The target was a Fur family transcriptional regulator (ferric uptake regulator) from Leeuwenhoekiella palythoae.

Target sequence: MNSSEHILLNSKLRPTAMRILIFSFLRKHRQALTITDIESEFQKVSRSTVLRTIKTFEKKGLIHAIIDDSKYLKYALNDPNQPEHQNHLHLNCLSCNHTYCMYNYTLPQISIPPRYHVKTTQILVKGICDICQIK

Starting nanobody, numbered sequentially along the chain: QVQLVESGGGLVQAGGSLRLSCAASGFTIKNLFMYWYRQAPGKEREWVAAISSDGGTTEYADSVKGRFTISRDNAKNTVYLQMNSLKPEDTAVYYCYVAWPFDYWGQGTQVTVSA

The predicted pose of the binder on its target:
């Protein structure tokens, strides 16, 4: 059985061919991807199909949206070891303009007045990624 | 750093048994499916077995079903493959694999089954 199929089933999603293909593509790339990046991979798939699939994955906690300085949302995989915490550290590389989600890092706790109910915290760091440092 | 290290391979006569171990470091396996693959000389890497995060579901390739048992110890962050009734066609490098968030492979351990 395909590993993407196992992940989808574990998230209570029927592993249709389209869901397997799109999820496997997201898993193939270390950088966060835009809807356009996903569309470019799949010539015969409509933008609306990609959007619905991505929204479904987001609702099921498989991926999350990233807002960096670009004008388009990017999407990155969630860590299944931290499904209840939506605290993410992201690196935007100033050289290649890719954005990476950093896994297995503990973020500092941020104090928010108690009248607000925090759902997620995202920290964007700008720098040079490991790949670009060796060029 | 994410690392998978296999051990327990070796030379064994047909009909014999081996137990492989895969120790994970740099991440925890507790919420992940874990996999064994193998690659015989001159062949493509093939899937052997899979185990769900809690160990409640196991799956096997038809060629090993009934002879191999995958198990896990989440407290030790380790996955096992018990290989019984070994055949010469089981000769391969055995790899531990995990698919989250990305594809991670172990270095492999050699299993050689003599006639």
């Amino acid at each position: 059985m395909n590993s993407s199929e196992h992940i989808l089933l574990n998230s209570k999603l029927r592993p249709t061919a389209m869901r397997i293909l799109i999820f496997s593509f997201l898993r193939k790339h270390r950088q966060a991807l835009t809807i356009t990046d996903i569309e470019s991979e799949f010539q015969k798939v409509s933008r609306s199909t990609v959007l619905r699939t991505i929204k479904t994955f987001e609702k099921k906690g498989l991926i999350h949206a990233i807002i960096d300085d670009s004008k388009y949302l990017k999407y990155a995989l969630n860590d299944p070891n931290q499904p209840e915490h939506q605290n993410h550290l992201h690196l935007n590389c100033l050289s290649c303009n890719h954005t990476y989600c950093m896994y297995n890092y503990t973020l500092p706790q941020i104090s928010i007045p108690p009248r607000y109910h925090v759902k997620t915290t995202q920290i964007l760091v700008k720098g040079i990624c490991d790949i670009c440092q060796i060029k | 750093q994410v690392q998978l290290v296999e051990s327990g391979g070796g030379l064994v006569q047909a009909g014999g048994s081996l137990r492989l171990s895969c120790a994970a470091s740099g991440f925890t396996i507790k919420n992940l499916f874990m996999y064994w693959y193998r690659q015989a000389p001159g062949k493509e890497r093939e899937w052997v077995a899979a185990i769900s995060s809690d160990g409640g579901t196991t799956e096997y390739a038809d060629s090993v079903k009934g002879r191999f048992t995958i198990s896990r110890d989440n407290a030790k962050n380790t996955v096992y493959l018990q290989m019984n009734s070994l055949k010469p066609e089981d000769t391969a490098v055995y790899y531990c694999y995990v698919a989250w968030p990305f594809d991670y492979w172990g270095q492999g351990t050699q299993v050689t089954v003599s006639a």

Nothing here was measured: the structures and the effects on binding are a prediction model's guesses, though presumably sensible ones.

The first mutant, N31R+Y35D+P101R, ranked far worse than the starting nanobody, which stayed the incumbent. The binder's N31 had hydrogen-bonded to target P80 and N81, Y35 to target H6, and P101 had rested against target L77 and Y103. No reliable complex emerged, but placing three charges at neutral contact positions may have been costly.

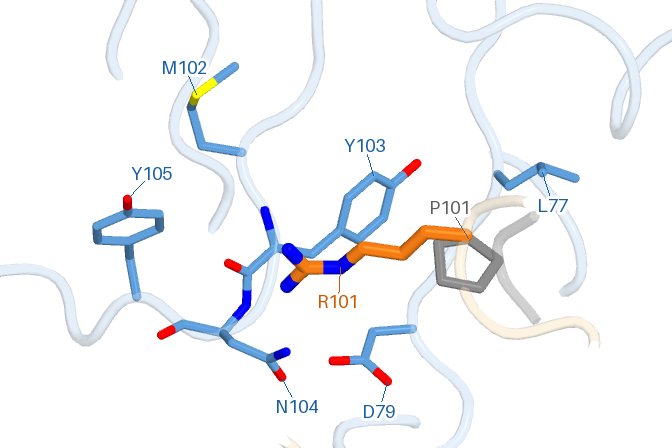
P101R overlaid on the earlier pose, with the old side chain gray, the new one orange and target residues, including L77 and Y103, blue. These views use one predicted model apiece and draw its polar contacts as dashes; only those that persist from model to model count as bonds in the text.

N31V+F33T+A99Q+W100K came out far behind in the prediction, with no convincing placement. In the binder's CDR3 loop, W100 had nestled among target I7, F23, L77 and P80, while F33 in CDR1 had covered target H6 and N10. Lysine seems a poor match for that greasy patch, though any of the mutations could have contributed.

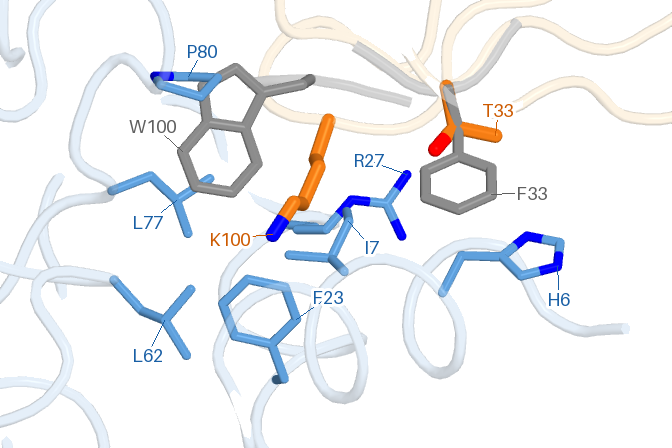
W100K and F33T overlaid on the earlier pose, near target H6, I7 and F23.

F33L+D103E was expected to hurt binding badly. The complex was too uncertain to read, but leucine removed the flat ring facing target H6 and N10, and glutamate lengthened the side chain that had formed a salt bridge with target R27. Even conservative swaps can spoil a fit.

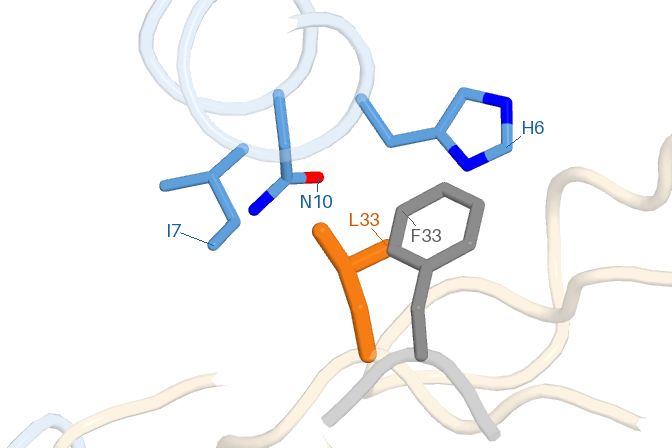
F33L beside target H6, I7 and N10.

F27Y+T28V+F33Y+W100Y ranked better and became the incumbent. Like tryptophan, Y100 touched target I7, F23 and P80 and hydrogen-bonded to the backbone of N78, but it added a bond to the target's L62 backbone. Tyrosine plausibly suited a greasy site with polar edges. Y27 reached target P80, while V28 and Y33 kept their predecessors' contacts. Elsewhere, binder N31 and S53 gained hydrogen bonds to target N10, and Y97 lost one to target S3. No single mutation could take the credit.

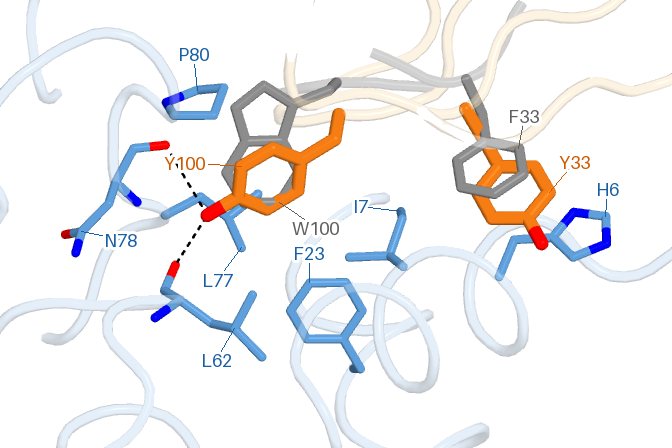
W100Y and F33Y among target H6, I7, F23, L62 and N78.

Y27F+F102I came out behind in the prediction. The binder's F102 had spanned target R27, R30, L77 and Y103, whereas the smaller isoleucine reached only Y103. Position 27 also let go of target P80, so either loss could have mattered.

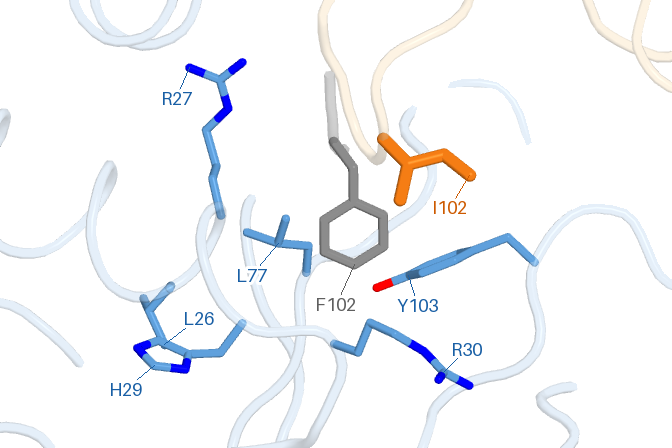
F102I with target R27, R30, L77 and Y103.

L32K+Y33H+A99S+P101V ranked far worse and could not be placed with confidence. It put a charge where L32 had touched target P80, shrank the ring facing target H6, and altered CDR3 beside target R27 and L77. Lost nonpolar contact is one possible explanation.

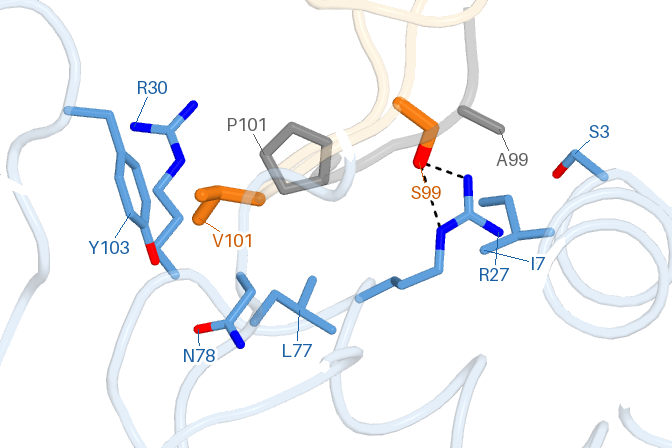
P101V and A99S near target R27, L77 and Y103.

G26K+L32A+P101V was expected to help, and all three mutations were carried forward. V101 kept proline's contacts with target L77 and Y103 and added D79, while binder Y27 and N31 made new contacts with target N81. Yet position 26 lost its backbone hydrogen bond to target N104, and A32 no longer reached target P80. This mixed exchange did not clearly explain the gain.

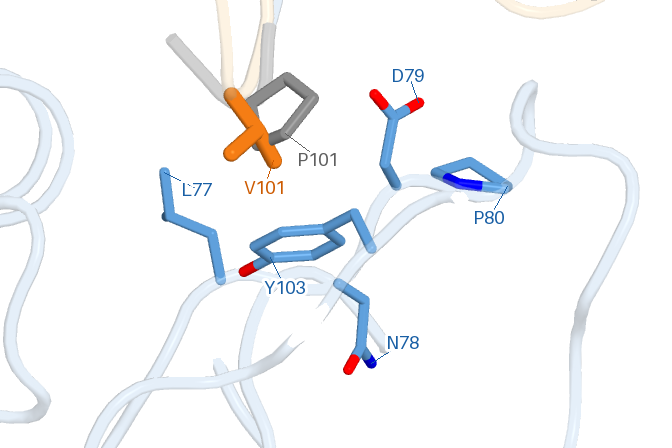
P101V beside target L77, D79 and Y103.

Y27F+V28T+Y100W, a return to three starting residues, ranked worse than the new incumbent. Tryptophan picked up target L62 and a hydrogen bond to the N78 backbone, but gave up target F23 and D79. F27 traded target Q82 for P80, and T28 kept the backbone bond to target N81, while binder N31 lost its own. The losses may have outweighed the gains.

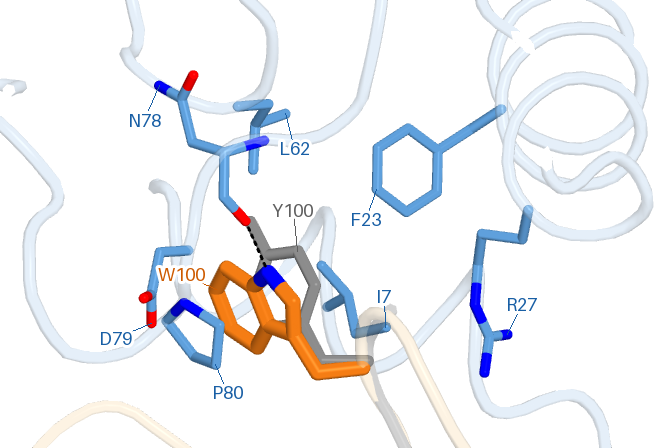
Y100W among target I7, F23, L62 and N78.

The prediction put Y27M+N31R+Y33W+Y100N far behind. Asparagine at 100 hydrogen-bonded to target D79 but abandoned I7 and F23, a likely cost of replacing a ring with a short polar group. M27 lost target Q82. New hydrogen bonds from R31 and W33 to the target's backbone apparently did not compensate.

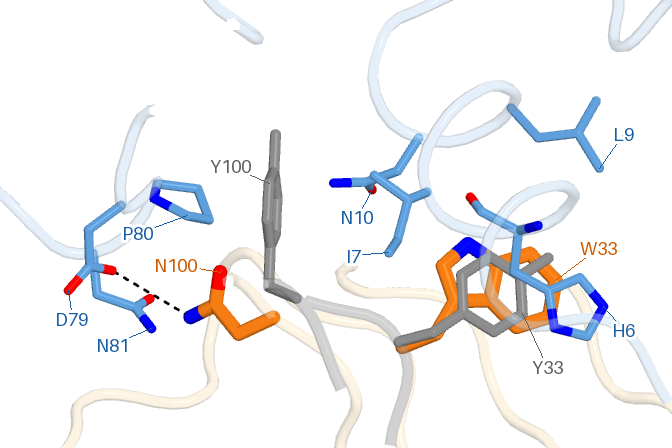
Y100N and Y33W near target H6, N10, D79 and P80.

K26E+A50L ranked far worse, leaving no trustworthy complex. K26 had only grazed target P83, and A50 target H6, so the old contacts explained little. Reversing a charge or crowding the space near H6 might have been responsible.

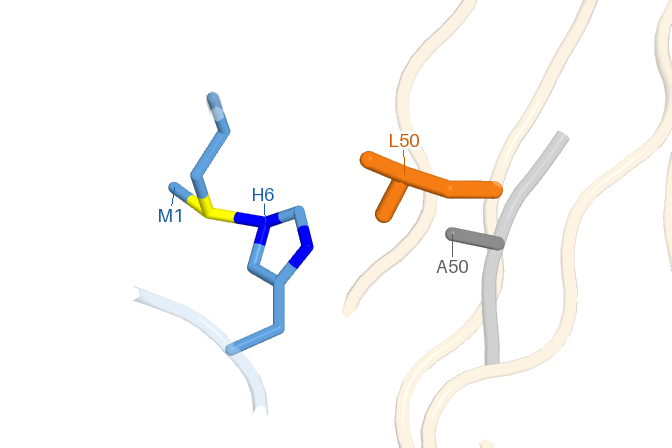
A50L beside target M1 and H6.

Y97F+V101P came out ahead in the prediction and took over as incumbent. The restored proline lay against target L77, P80 and Y103, and the binder's backbone now hydrogen-bonded to target R27 at positions 99 and 101 instead of 100. K26 also gained a backbone bond to target N81 as binder N31 lost one. Proline's rigidity may have shaped the loop favorably, but Y97F could have contributed too, although either ring only brushed target S3.

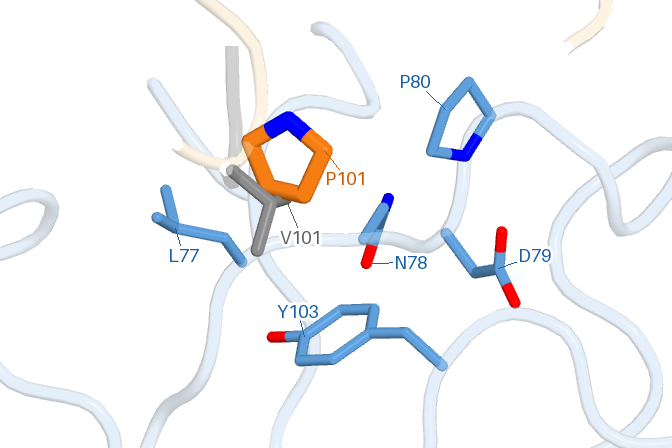
V101P with target L77, P80 and Y103.

S53V+Y100F was expected to hurt a great deal. Each mutation removed a hydroxyl. F100 still sat against target I7, F23 and L62, and even added L77 and P80, but lost the hydrogen bonds to the target's L62 and N78 backbone. V53 touched target N10 without serine's hydrogen bonds. Extra greasy contact seemed a poor substitute for these polar links.

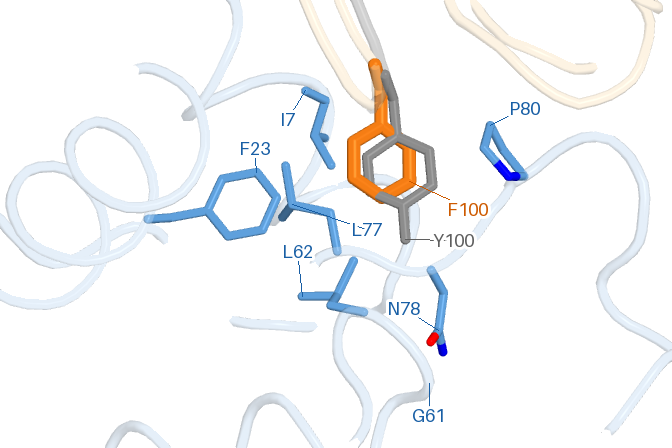
Y100F among target I7, F23, L62 and N78.

V28S+A50Q+A99L+Y100I fell far behind in the prediction, with no dependable binding mode. Isoleucine could not supply tyrosine's hydrogen bonds to target L62 and N78, and larger residues at 50 and 99 may have crowded the approach to target H6 and R27.

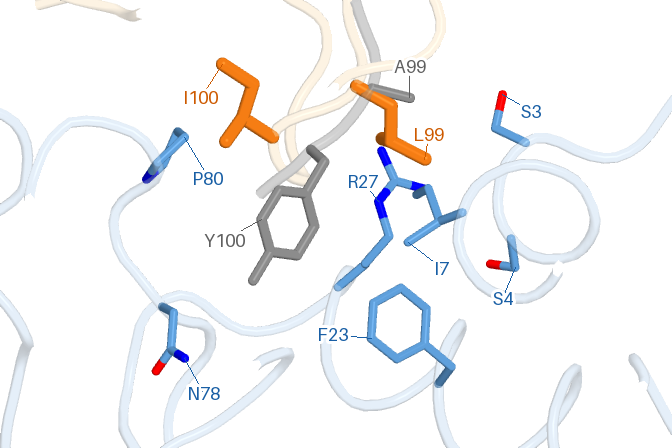
Y100I and A99L overlaid on the earlier pose, near target I7, F23 and R27.

Y27F+S52N ranked worse. F27 still met target P80 and added N81, while position 52 stayed at the fringe of target N10. Binder K26 lost its backbone bond to target N81, but N31 gained a bond to target P80, so the contacts offered no clear cause.

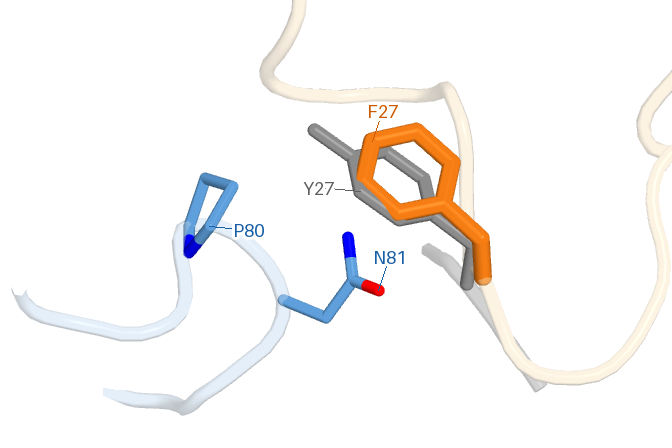
Y27F beside target P80 and N81.

With S53Y+D103N, the nanobody came out far behind in the prediction. The bulky tyrosine leaned on target N10 without serine's hydrogen bonds, and neutral N103 reduced the salt bridge with target R27 to a hydrogen bond. Binder Y100 and P101 also lost their bonds to target N78 and R27, respectively, suggesting a wider loosening of CDR3.

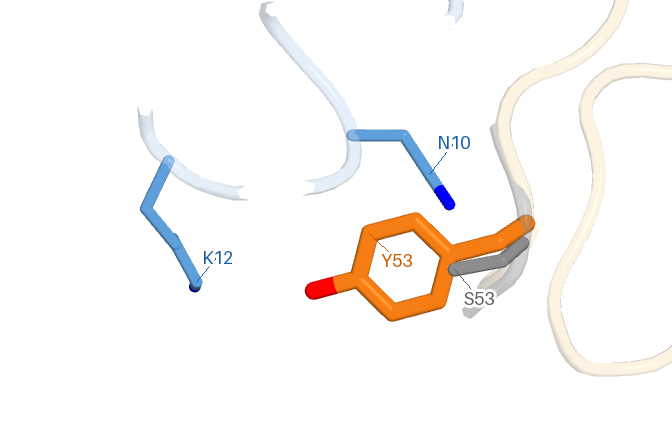
S53Y near target N10 and K12.

V28T+Y33L+F97Y+A99T was expected to hurt severely, and the model found no convincing fit. T28 and Y97 had been compatible with the starting complex, so suspicion leaned toward the missing ring beside target H6 or the branched threonine near target R27.

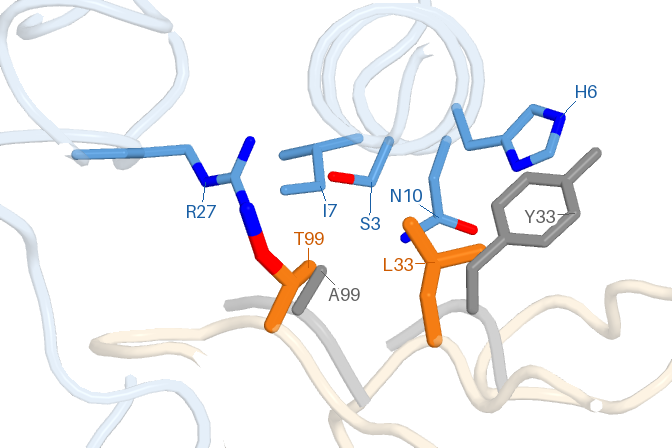
A99T and Y33L with target H6, N10 and R27.

Y27F+V28T+Y33N+P101I ranked far worse, its position on the target unresolved. It removed both the ring covering target H6 and N10 and the proline against target L77, P80 and Y103. Disturbing both loops together may have been too much.

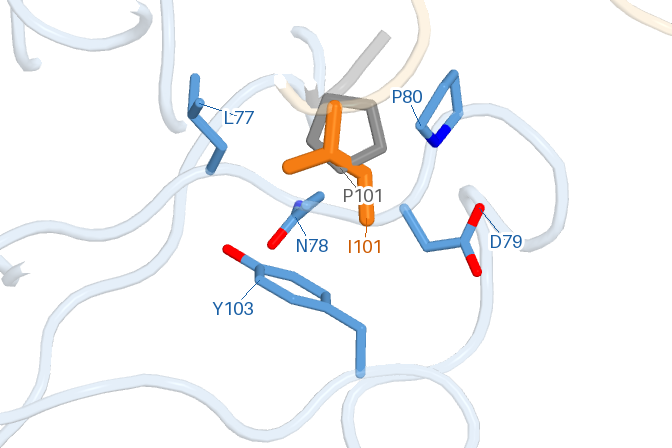
P101I beside target L77, P80 and Y103.

The best design overall was the incumbent left by Y97F+V101P, which ranked far better than the start and had a confidently predicted interface. It carried G26K+F27Y+T28V+L32A+F33Y+Y97F+W100Y, with proline back at 101.

Final sequence: QVQLVESGGGLVQAGGSLRLSCAASKYVIKNAYMYWYRQAPGKEREWVAAISSDGGTTEYADSVKGRFTISRDNAKNTVYLQMNSLKPEDTAVYYCFVAYPFDYWGQGTQVTVSA

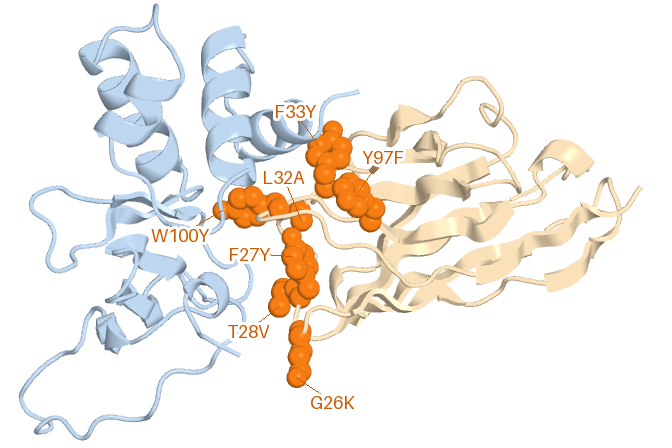
The whole final complex, with the target pale blue, the binder pale orange and side chains that differ from the start as orange spheres.

Because mutations always came in groups, the preferences at single positions are inferences. In the binder's CDR3, the predictions favor tyrosine at 100, with its ring against target I7, F23 and L62 and its hydroxyl bonded to the target's backbone. Around it they favor a small A99, proline at 101 (valine was tolerated), an aromatic F102 across target R27, R30, L77 and Y103, and aspartate at 103 to pair with target R27.

Outside that loop, they favor tyrosine or phenylalanine at 33 over target H6 and N10, Y35 and E59 hydrogen-bonding to target H6, and a small polar S53 for target N10. Tyrosine at 27 suits target P80, with the neighboring binder backbone bonding to target N81. They argue against losing the rings at 33, 100 or 102, stripping the hydroxyls from 27, 53 or 100, enlarging 50, 53 or 99, and neutralizing the binder's D103.